# Minibinder mutations against an AlkB homologue 8 domain-containing protein

The target is the alkylated DNA repair protein AlkB homologue 8 N-terminal domain-containing protein of *Electrophorus voltai*, or possibly one domain of it.

Target sequence: MAPFRPCARAHVVREDLSWSRNTNSLAKKARQRLYHLRRLRDFRLPSKVLRNFYTCTIESILTGNITVWFGNSTKQDRQALQRVVRSAERITHTELPDLQTIYYKRCQTKARRIVKDPTNPNNRLFSLLKSGRRFRSLKTKTERLKRSFFPQAIRALNQGN

Starting binder: SREERRRAAREYLERLIRLLREIYRVSAADPEIGTPEELRRLRRVLREILDYGIREYRREVAA

In silico complex, binder last:
């Protein structure tokens, strides 16, 4: 039972089990909303309206703190949550962005904000190379650190998204 | 018949309204998803759905 507050990051949660409990809670809430979306499908609502319900009530739950949980989650947990997105696609008859894409975009947006703010203590992690078009990559020793926010954010900025 | 179509349209709208009330009620009762911000977002979306349902009802009754 973890409340989803956008600014709350539990960096020293100590266990992968604690992150799995968080993603399991996300999945439970999202499935409850998916049930409501399925019930709404029985009405003559345009796909745009059903998609808007998804975006406002399901996608918002999944992505409210995605820059924190996505890189710290297991593949199994990410796949479980992505299955919710796929189910919503079938119900709404629309294409919906996958969680990987949203995660990457959110990391990019957050990184741009840090780069533009010289007073941010993390600004110095974003060093621009000589060309002025790319940022210096951060070297990491583990796969977990490679998936953490800052290395991912730099990769996202360098891809021009 | 015309009367059957009007009755069906009314029943359809009534079922929609009951579902929208259920969605809000469940959300408002759940402390994990019932924050003021989340309930405001939910209310806006449910109102959009209701407005659409009322417009479709009016079209069916007018035909």
């Amino acid at each position: 039972m973890a409340p989803f507050r956008p600014c709350a990051r539990a960096h020293v949660v100590r266990e992968d089990l604690s992150w799995s409990r968080n993603t399991n809670s996300l999945a439970k809430k999202a499935r409850q909303r998916l049930y409501h979306l399925r019930r709404l499908r029985d009405f003559r609502l345009p796909s745009k309206v059903l998609r808007n319900f998804y975006t406002c009530t399901i996608e918002s739950i999944l992505t409210g703190n995605i820059t924190v949980w996505f890189g710290n989650s297991t593949k199994q947990d990410r796949q479980a949550l992505q299955r919710v997105v796929r189910s919503a696609e079938r119900i709404t008859h629309t294409e919906l962005p996958d969680l990987q894409t949203i995660y990457y975009k959110r990391c990019q947006t957050k990184a741009r904000r840090i780069v533009k703010d010289p007073t941010n203590p993390n600004n110095r992690l974003f060093s621009l190379l000589k060309s002025g078009r790319r940022f210096r990559s951060l070297k990491t020793k583990t796969e977990r650190l490679k998936r953490s926010f800052f290395p991912q954010a730099i990769r996202a900025l360098n891809q021009g998204n | 018949s015309r009367e059957e179509r009007r009755r069906a349209a009314r029943e359809y709208l009534e079922r929609l309204i009951r579902l929208l009330r259920e969605i809000y009620r469940v959300s408002a009762a759940d402390p994990e998803i019932g924050t003021p911000e989340e309930l405001r977002r939910l209310r806006r979306v449910l109102r959009e759905i209701l407005d659409y349902g009322i417009r479709e009802y009016r079209r069916e009754v007018a035909a």

All structures and binding outcomes here are in silico predictions, not measurements.

## L19V and R41N

With L19V and R41N included, the binder is predicted to outbind the starting design. In binder helix 1, Leu19 lies against target Arg39, Leu40 and Phe43. The shorter valine no longer reaches Leu40, and binder Ile49 also loses that contact. In helix 2, Arg41 only grazes target Cys56, and asparagine finds no lasting partner. The contacts do not explain the gain, though shedding a positive charge may suit this basic target. This design becomes the baseline.

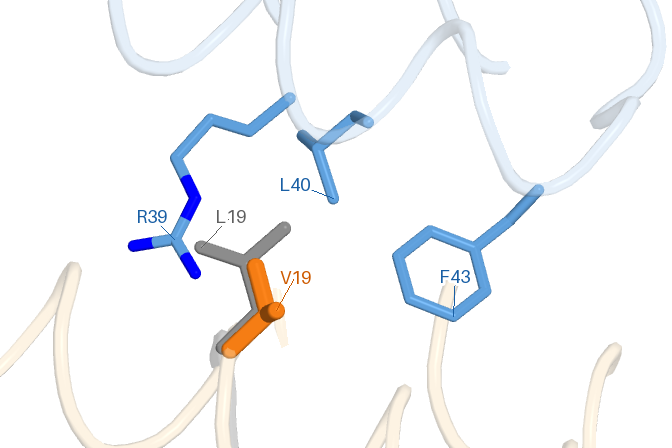
L19V, with the old side chain gray, the new one orange, and target Arg39, Leu40 and Phe43 blue. The close-ups each come from a single predicted structure, whose polar contacts are dashed; some don't hold up in repeat predictions, and the text doesn't count them.

## I23H and V26I

A quick pass on I23H and V26I suggests no change in predicted binding. In binder helix 1, Ile23 touches target His36 and Leu40. Histidine hydrogen-bonds to His36 and trades Leu40 for Arg33, Phe53 and Thr57. Ile26 keeps valine's contact with target His36 and adds Gln32 and Arg33. The cost of burying a polar ring may offset the wider contact. The baseline stays.

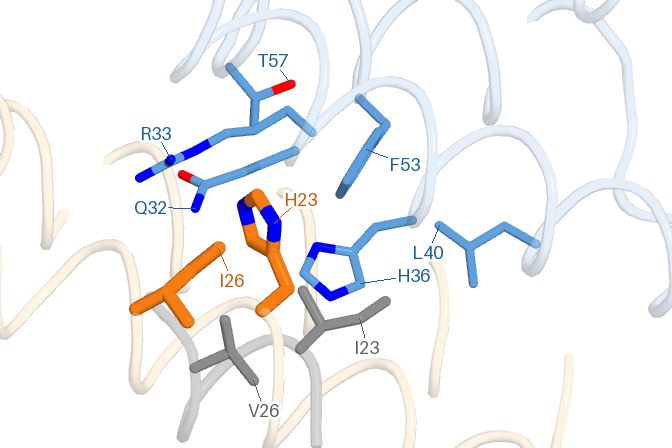
I23H and V26I beside target Gln32, Arg33, His36, Leu40, Phe53 and Thr57.

## E22I and I49M

Status of E22I and I49M: predicted affinity falls far below the baseline. The model cannot place this binder reliably, so the new contacts are unknown. Isoleucine cannot replace the salt bridge from Glu22, in helix 1, to target Arg39. Flexible methionine may also fit target Leu45 and Val49 less well than Ile49 of helix 2 does. Either could be responsible, and both are dropped.

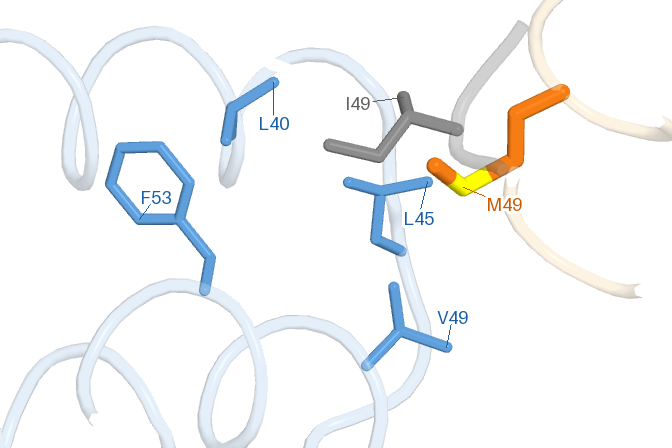
I49M beside target Leu40, Leu45, Val49 and Phe53.

## Y12F and I23Q

Carrying Y12F and I23Q, the binder is expected to underperform the baseline badly. Tyr12, in helix 1, rests on target Phe43 and hydrogen-bonds to its backbone. The binder repositions, and Phe12 touches target His36, Arg39 and Phe43 without that bond. Gln23 abandons target His36 and Leu40 for hydrogen bonds to Arg33 and Ser60, while binder Val26 and Ile33 lose their contacts. The new polar bonds seem poor compensation for the lost packing. Neither mutation is kept.

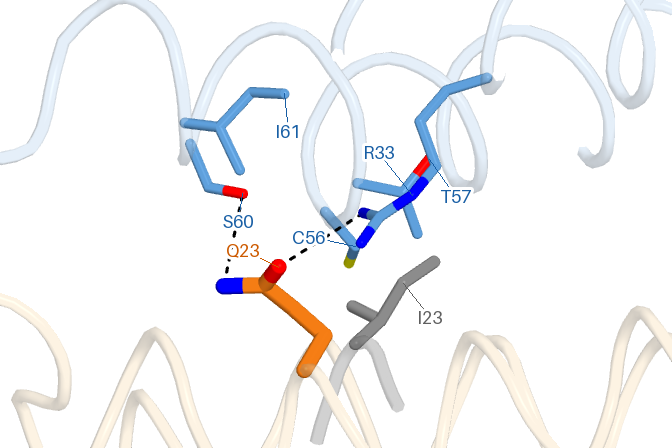
I23Q near target Arg33, Cys56, Thr57, Ser60 and Ile61, with the old binder overlaid on the new pose.

## E48Q and Y52W

At first look, E48Q and Y52W seem binding-neutral in the model. Both sit in binder helix 2. Gln48 preserves glutamate's hydrogen bond to target Asn52, which evidently needs no charge. Trp52 covers target Leu45 and Pro46 as tyrosine does, so the larger ring finds nothing new. The baseline is unchanged.

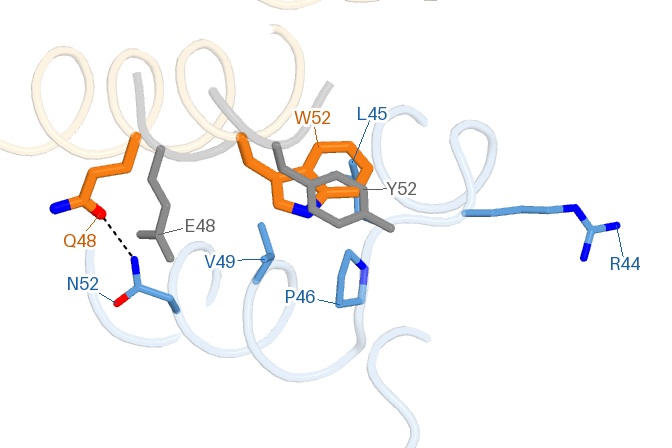
Y52W and E48Q beside target Arg44, Leu45, Pro46, Val49 and Asn52.

## L16F and E48D

Status of L16F and E48D: predicted affinity is retained. In helix 1, Phe16 keeps leucine's contact with target Phe43 and extends to Leu45. The shorter Asp48 loses the hydrogen bond to target Asn52. Elsewhere, binder Ser27 bonds to target His36 and binder Ile33 leaves target Lys29. These changes may cancel, or each may matter little. Neither mutation carries forward.

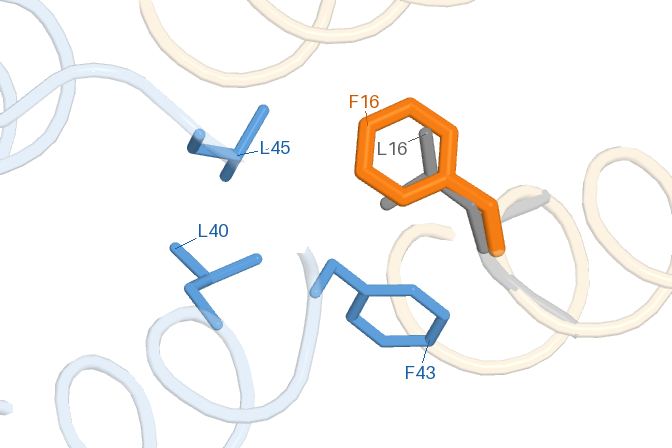
L16F beside target Leu40, Phe43 and Leu45.

## D30N and E38W

With D30N and E38W, the binder is predicted to track the baseline closely. In the binder's loop, Asp30 has no regular partner, and asparagine just brushes target Gln32. In helix 2, Glu38 touches target Ile61. Tryptophan adds Arg33 and Thr57, with a hydrogen bond to the Thr57 backbone. However, binder Val26 and Ile33 lose target His36 and Lys29, respectively, perhaps offsetting this. The baseline holds.

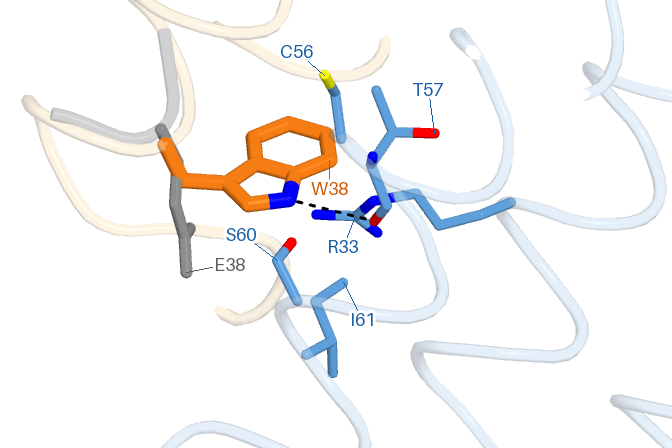
E38W beside target Arg33, Cys56, Thr57, Ser60 and Ile61.

## V19L and S27A

A quick pass on V19L and S27A suggests they help predicted binding. Restored Leu19 reaches target Leu40 again, alongside Arg39 and Phe43. The binder resettles, and its Ile49 also regains Leu40. In helix 1, Ser27 skims target Arg33 and His36, and alanine skims only Arg33. Fuller hydrophobic packing around Leu40 is a plausible cause, though alanine may also stabilize the helix. This design, which still carries R41N, is the new baseline.

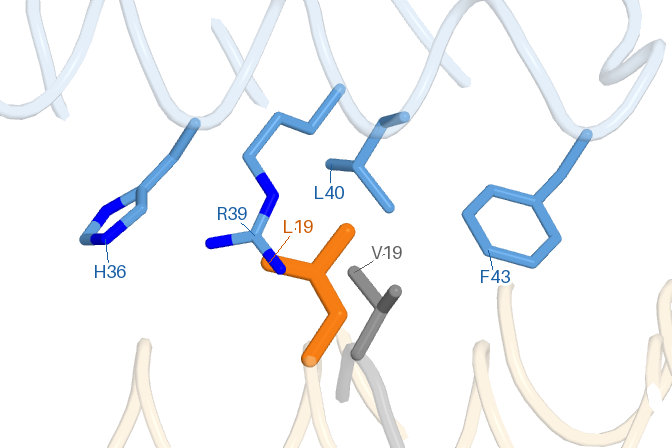
V19L beside target His36, Arg39, Leu40 and Phe43.

## I49R and Y52F

Status of I49R and Y52F: computed affinity is greatly diminished. No trustworthy complex emerges. In the baseline, binder Ile49 nestles among target Leu40, Leu45, Val49 and Phe53, a nonpolar patch likely to reject arginine's charge. Phe52 also lacks the hydroxyl with which tyrosine can bond to the target Arg44 backbone. Both mutations are discarded.

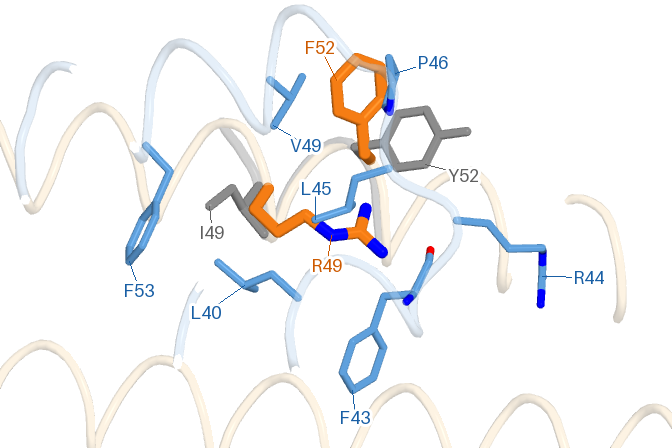
I49R and Y52F overlaid on the earlier pose, near target Leu40, Phe43, Arg44, Leu45, Pro46, Val49 and Phe53.

## L20S and I33F

With L20S and I33F in place, the binder is expected to underperform the baseline. Leu20, in helix 1, only grazes target Leu40, and loop residue Ile33 leans on target Ile61. Neither replacement holds a contact. Besides removing this hydrophobic packing, the pair may weaken the binder's fold, since serine favors helices less than leucine does. The baseline stands.

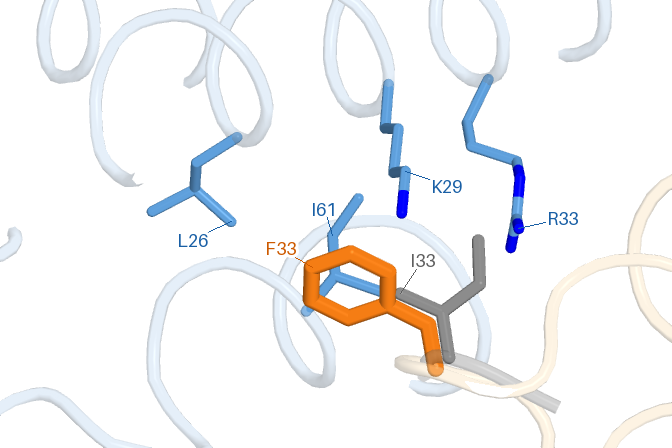
I33F near target Leu26, Lys29, Arg33 and Ile61.

## Y12H and D30S

On a quick pass, Y12H and D30S seem neutral for predicted binding. His12 gives up tyrosine's contacts with target Phe43 and lightly touches Cys56 and Ser60. Ser30 loses aspartate's salt bridge to target Lys29. The binder docks differently, with its Ile33 on target Leu45 and its Tyr52 on target Arg33. The rearrangement may compensate, so this says little about what Tyr12 is worth in the baseline pose. Neither mutation is adopted.

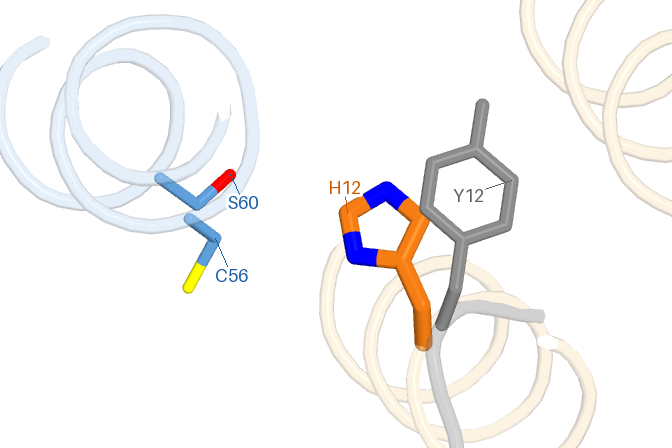
Y12H near target Cys56 and Ser60, with the old binder overlaid on the new pose.

## L16K and E32D

Status of L16K and E32D: predicted affinity drops sharply. Lys16 loses leucine's contact with target Phe43, and in the loop the shorter Asp32 loses glutamate's salt bridge to target Lys29. The earlier tolerance of Phe16 fits a need for a hydrophobic side chain there, but the two losses cannot be separated. Both mutations are dropped.

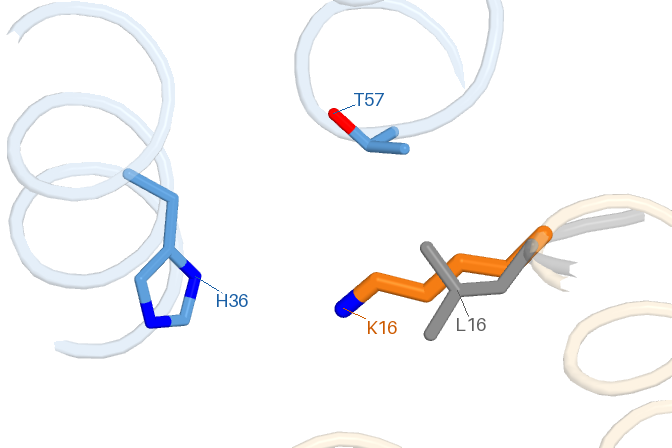
L16K near target His36 and Thr57, with the old binder overlaid on the new pose.

## L16F and L19K

Given L16F and L19K, the binder is predicted to fall far short of the baseline. Phe16 again touches target Phe43 and Leu45. Lys19 keeps target Arg39 and Phe43 but loses Leu40. The binder moves, its Ile49 also leaves Leu40, and its Ile33 backbone bonds to target Arg33. Since Phe16 was tolerated earlier, lysine is the likelier cause. Val19 missed Leu40 too, so the charge beside Arg39 probably adds to the damage. The baseline is kept.

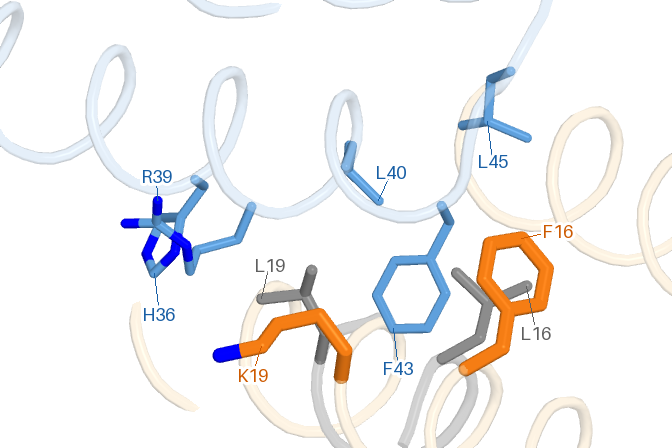
L19K and L16F beside target His36, Arg39, Leu40, Phe43 and Leu45.

## V45Q and E48M

At first look, V45Q and E48M seem to hurt modelled binding severely. In helix 2, Val45 sits against target Asn52, Phe53 and Cys56. In the altered pose, glutamine loses Phe53. Met48 keeps neither glutamate's contact with target Val49 nor its hydrogen bond to Asn52. Asp48 lost that bond without evident harm, which points tentatively to polar Gln45 as the larger problem. Neither is retained.

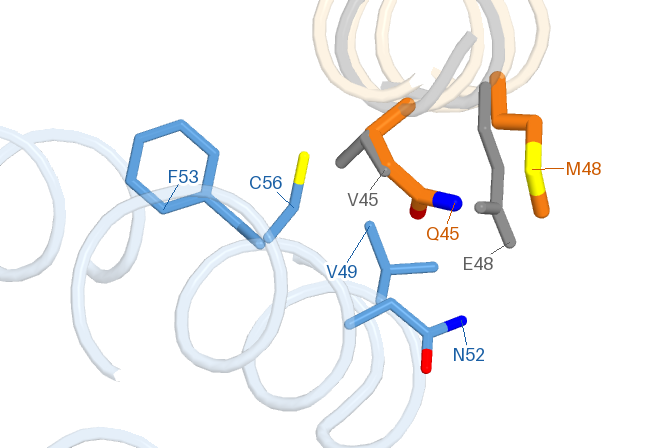
V45Q and E48M beside target Val49, Asn52, Phe53 and Cys56.

## I33E and R47Q

Status of I33E and R47Q: predicted affinity matches the baseline. The binder shifts, and Glu33 keeps isoleucine's contact with target Ile61 while adding a salt bridge to Arg33. That bridge may be too exposed to add much. Binder position 47, in helix 2, makes no lasting contact as either arginine or glutamine. The baseline remains.

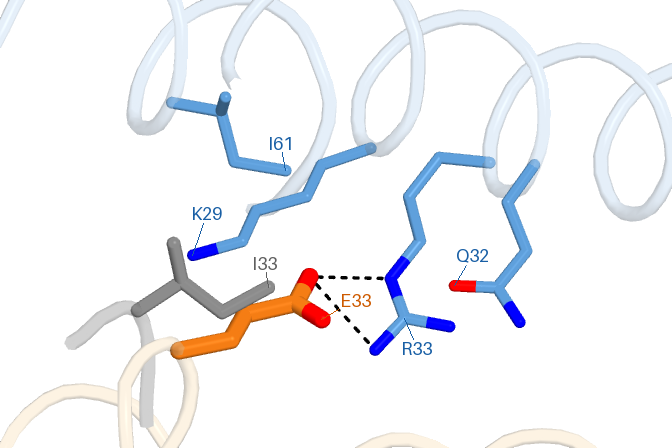
I33E beside target Lys29, Gln32, Arg33 and Ile61.

## L19R and Y52F

With L19R and Y52F included, the binder is expected to underperform the baseline. Arg19 still touches target Arg39 and Phe43, but brings like charges together and loses Leu40, as does binder Ile49. Phe52 stays on target Leu45 and Pro46 without the bond to the Arg44 backbone. In the changed pose, target Arg33 gains a hydrogen bond from the binder's Ile33 backbone and a salt bridge with its Glu38, apparently too little to compensate. The result echoes Lys19, though Y52F may contribute. Both are dropped.

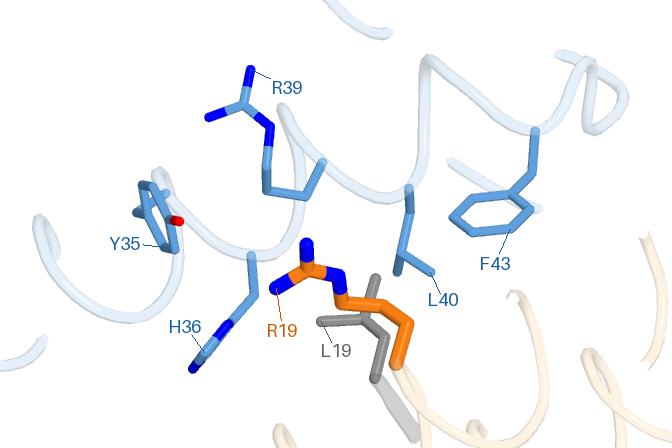
L19R beside target Tyr35, His36, Arg39, Leu40 and Phe43.

## Final design and target preferences

The best design comes from the V19L and S27A step. It differs from the start only by S27A and R41N, and is predicted to bind far better, with a confidently modelled interface. Neither mutation was tested alone, and their sparse contacts do not explain the gain.

Final binder: SREERRRAAREYLERLIRLLREIYRVAAADPEIGTPEELRNLRRVLREILDYGIREYRREVAA

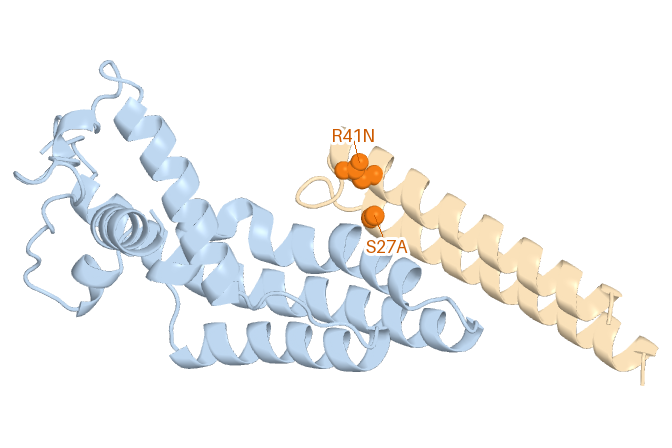
The final complex, with the target pale blue, the binder pale orange, and the side chains of S27A and R41N as orange spheres.

The predictions favor a hydrophobic binder face over target Leu40, Phe43, Leu45, Val49 and Phe53. Leu16, Leu19 and Ile23 supply it from helix 1, and Val45, Leu46 and Ile49 from helix 2. Aromatic side chains at binder positions 12 and 52 flank it, with tyrosines adding hydrogen bonds to the target backbone.

Around the rim, the favored design uses acidic residues: Glu22 bonds to target His36, Glu38 to Ser60 and Glu48 to Asn52, while Asp30 and Glu32 pair with Lys29. Adding further contacts at the edges brings no clear predicted gain.

The predictions disfavor positive charge at binder positions 16, 19 and 49, glutamine at 23 or 45, and serine at 20. Because every mutation was tested in a pair, these remain inferences. The best supported is to keep position 19 nonpolar beside target Arg39.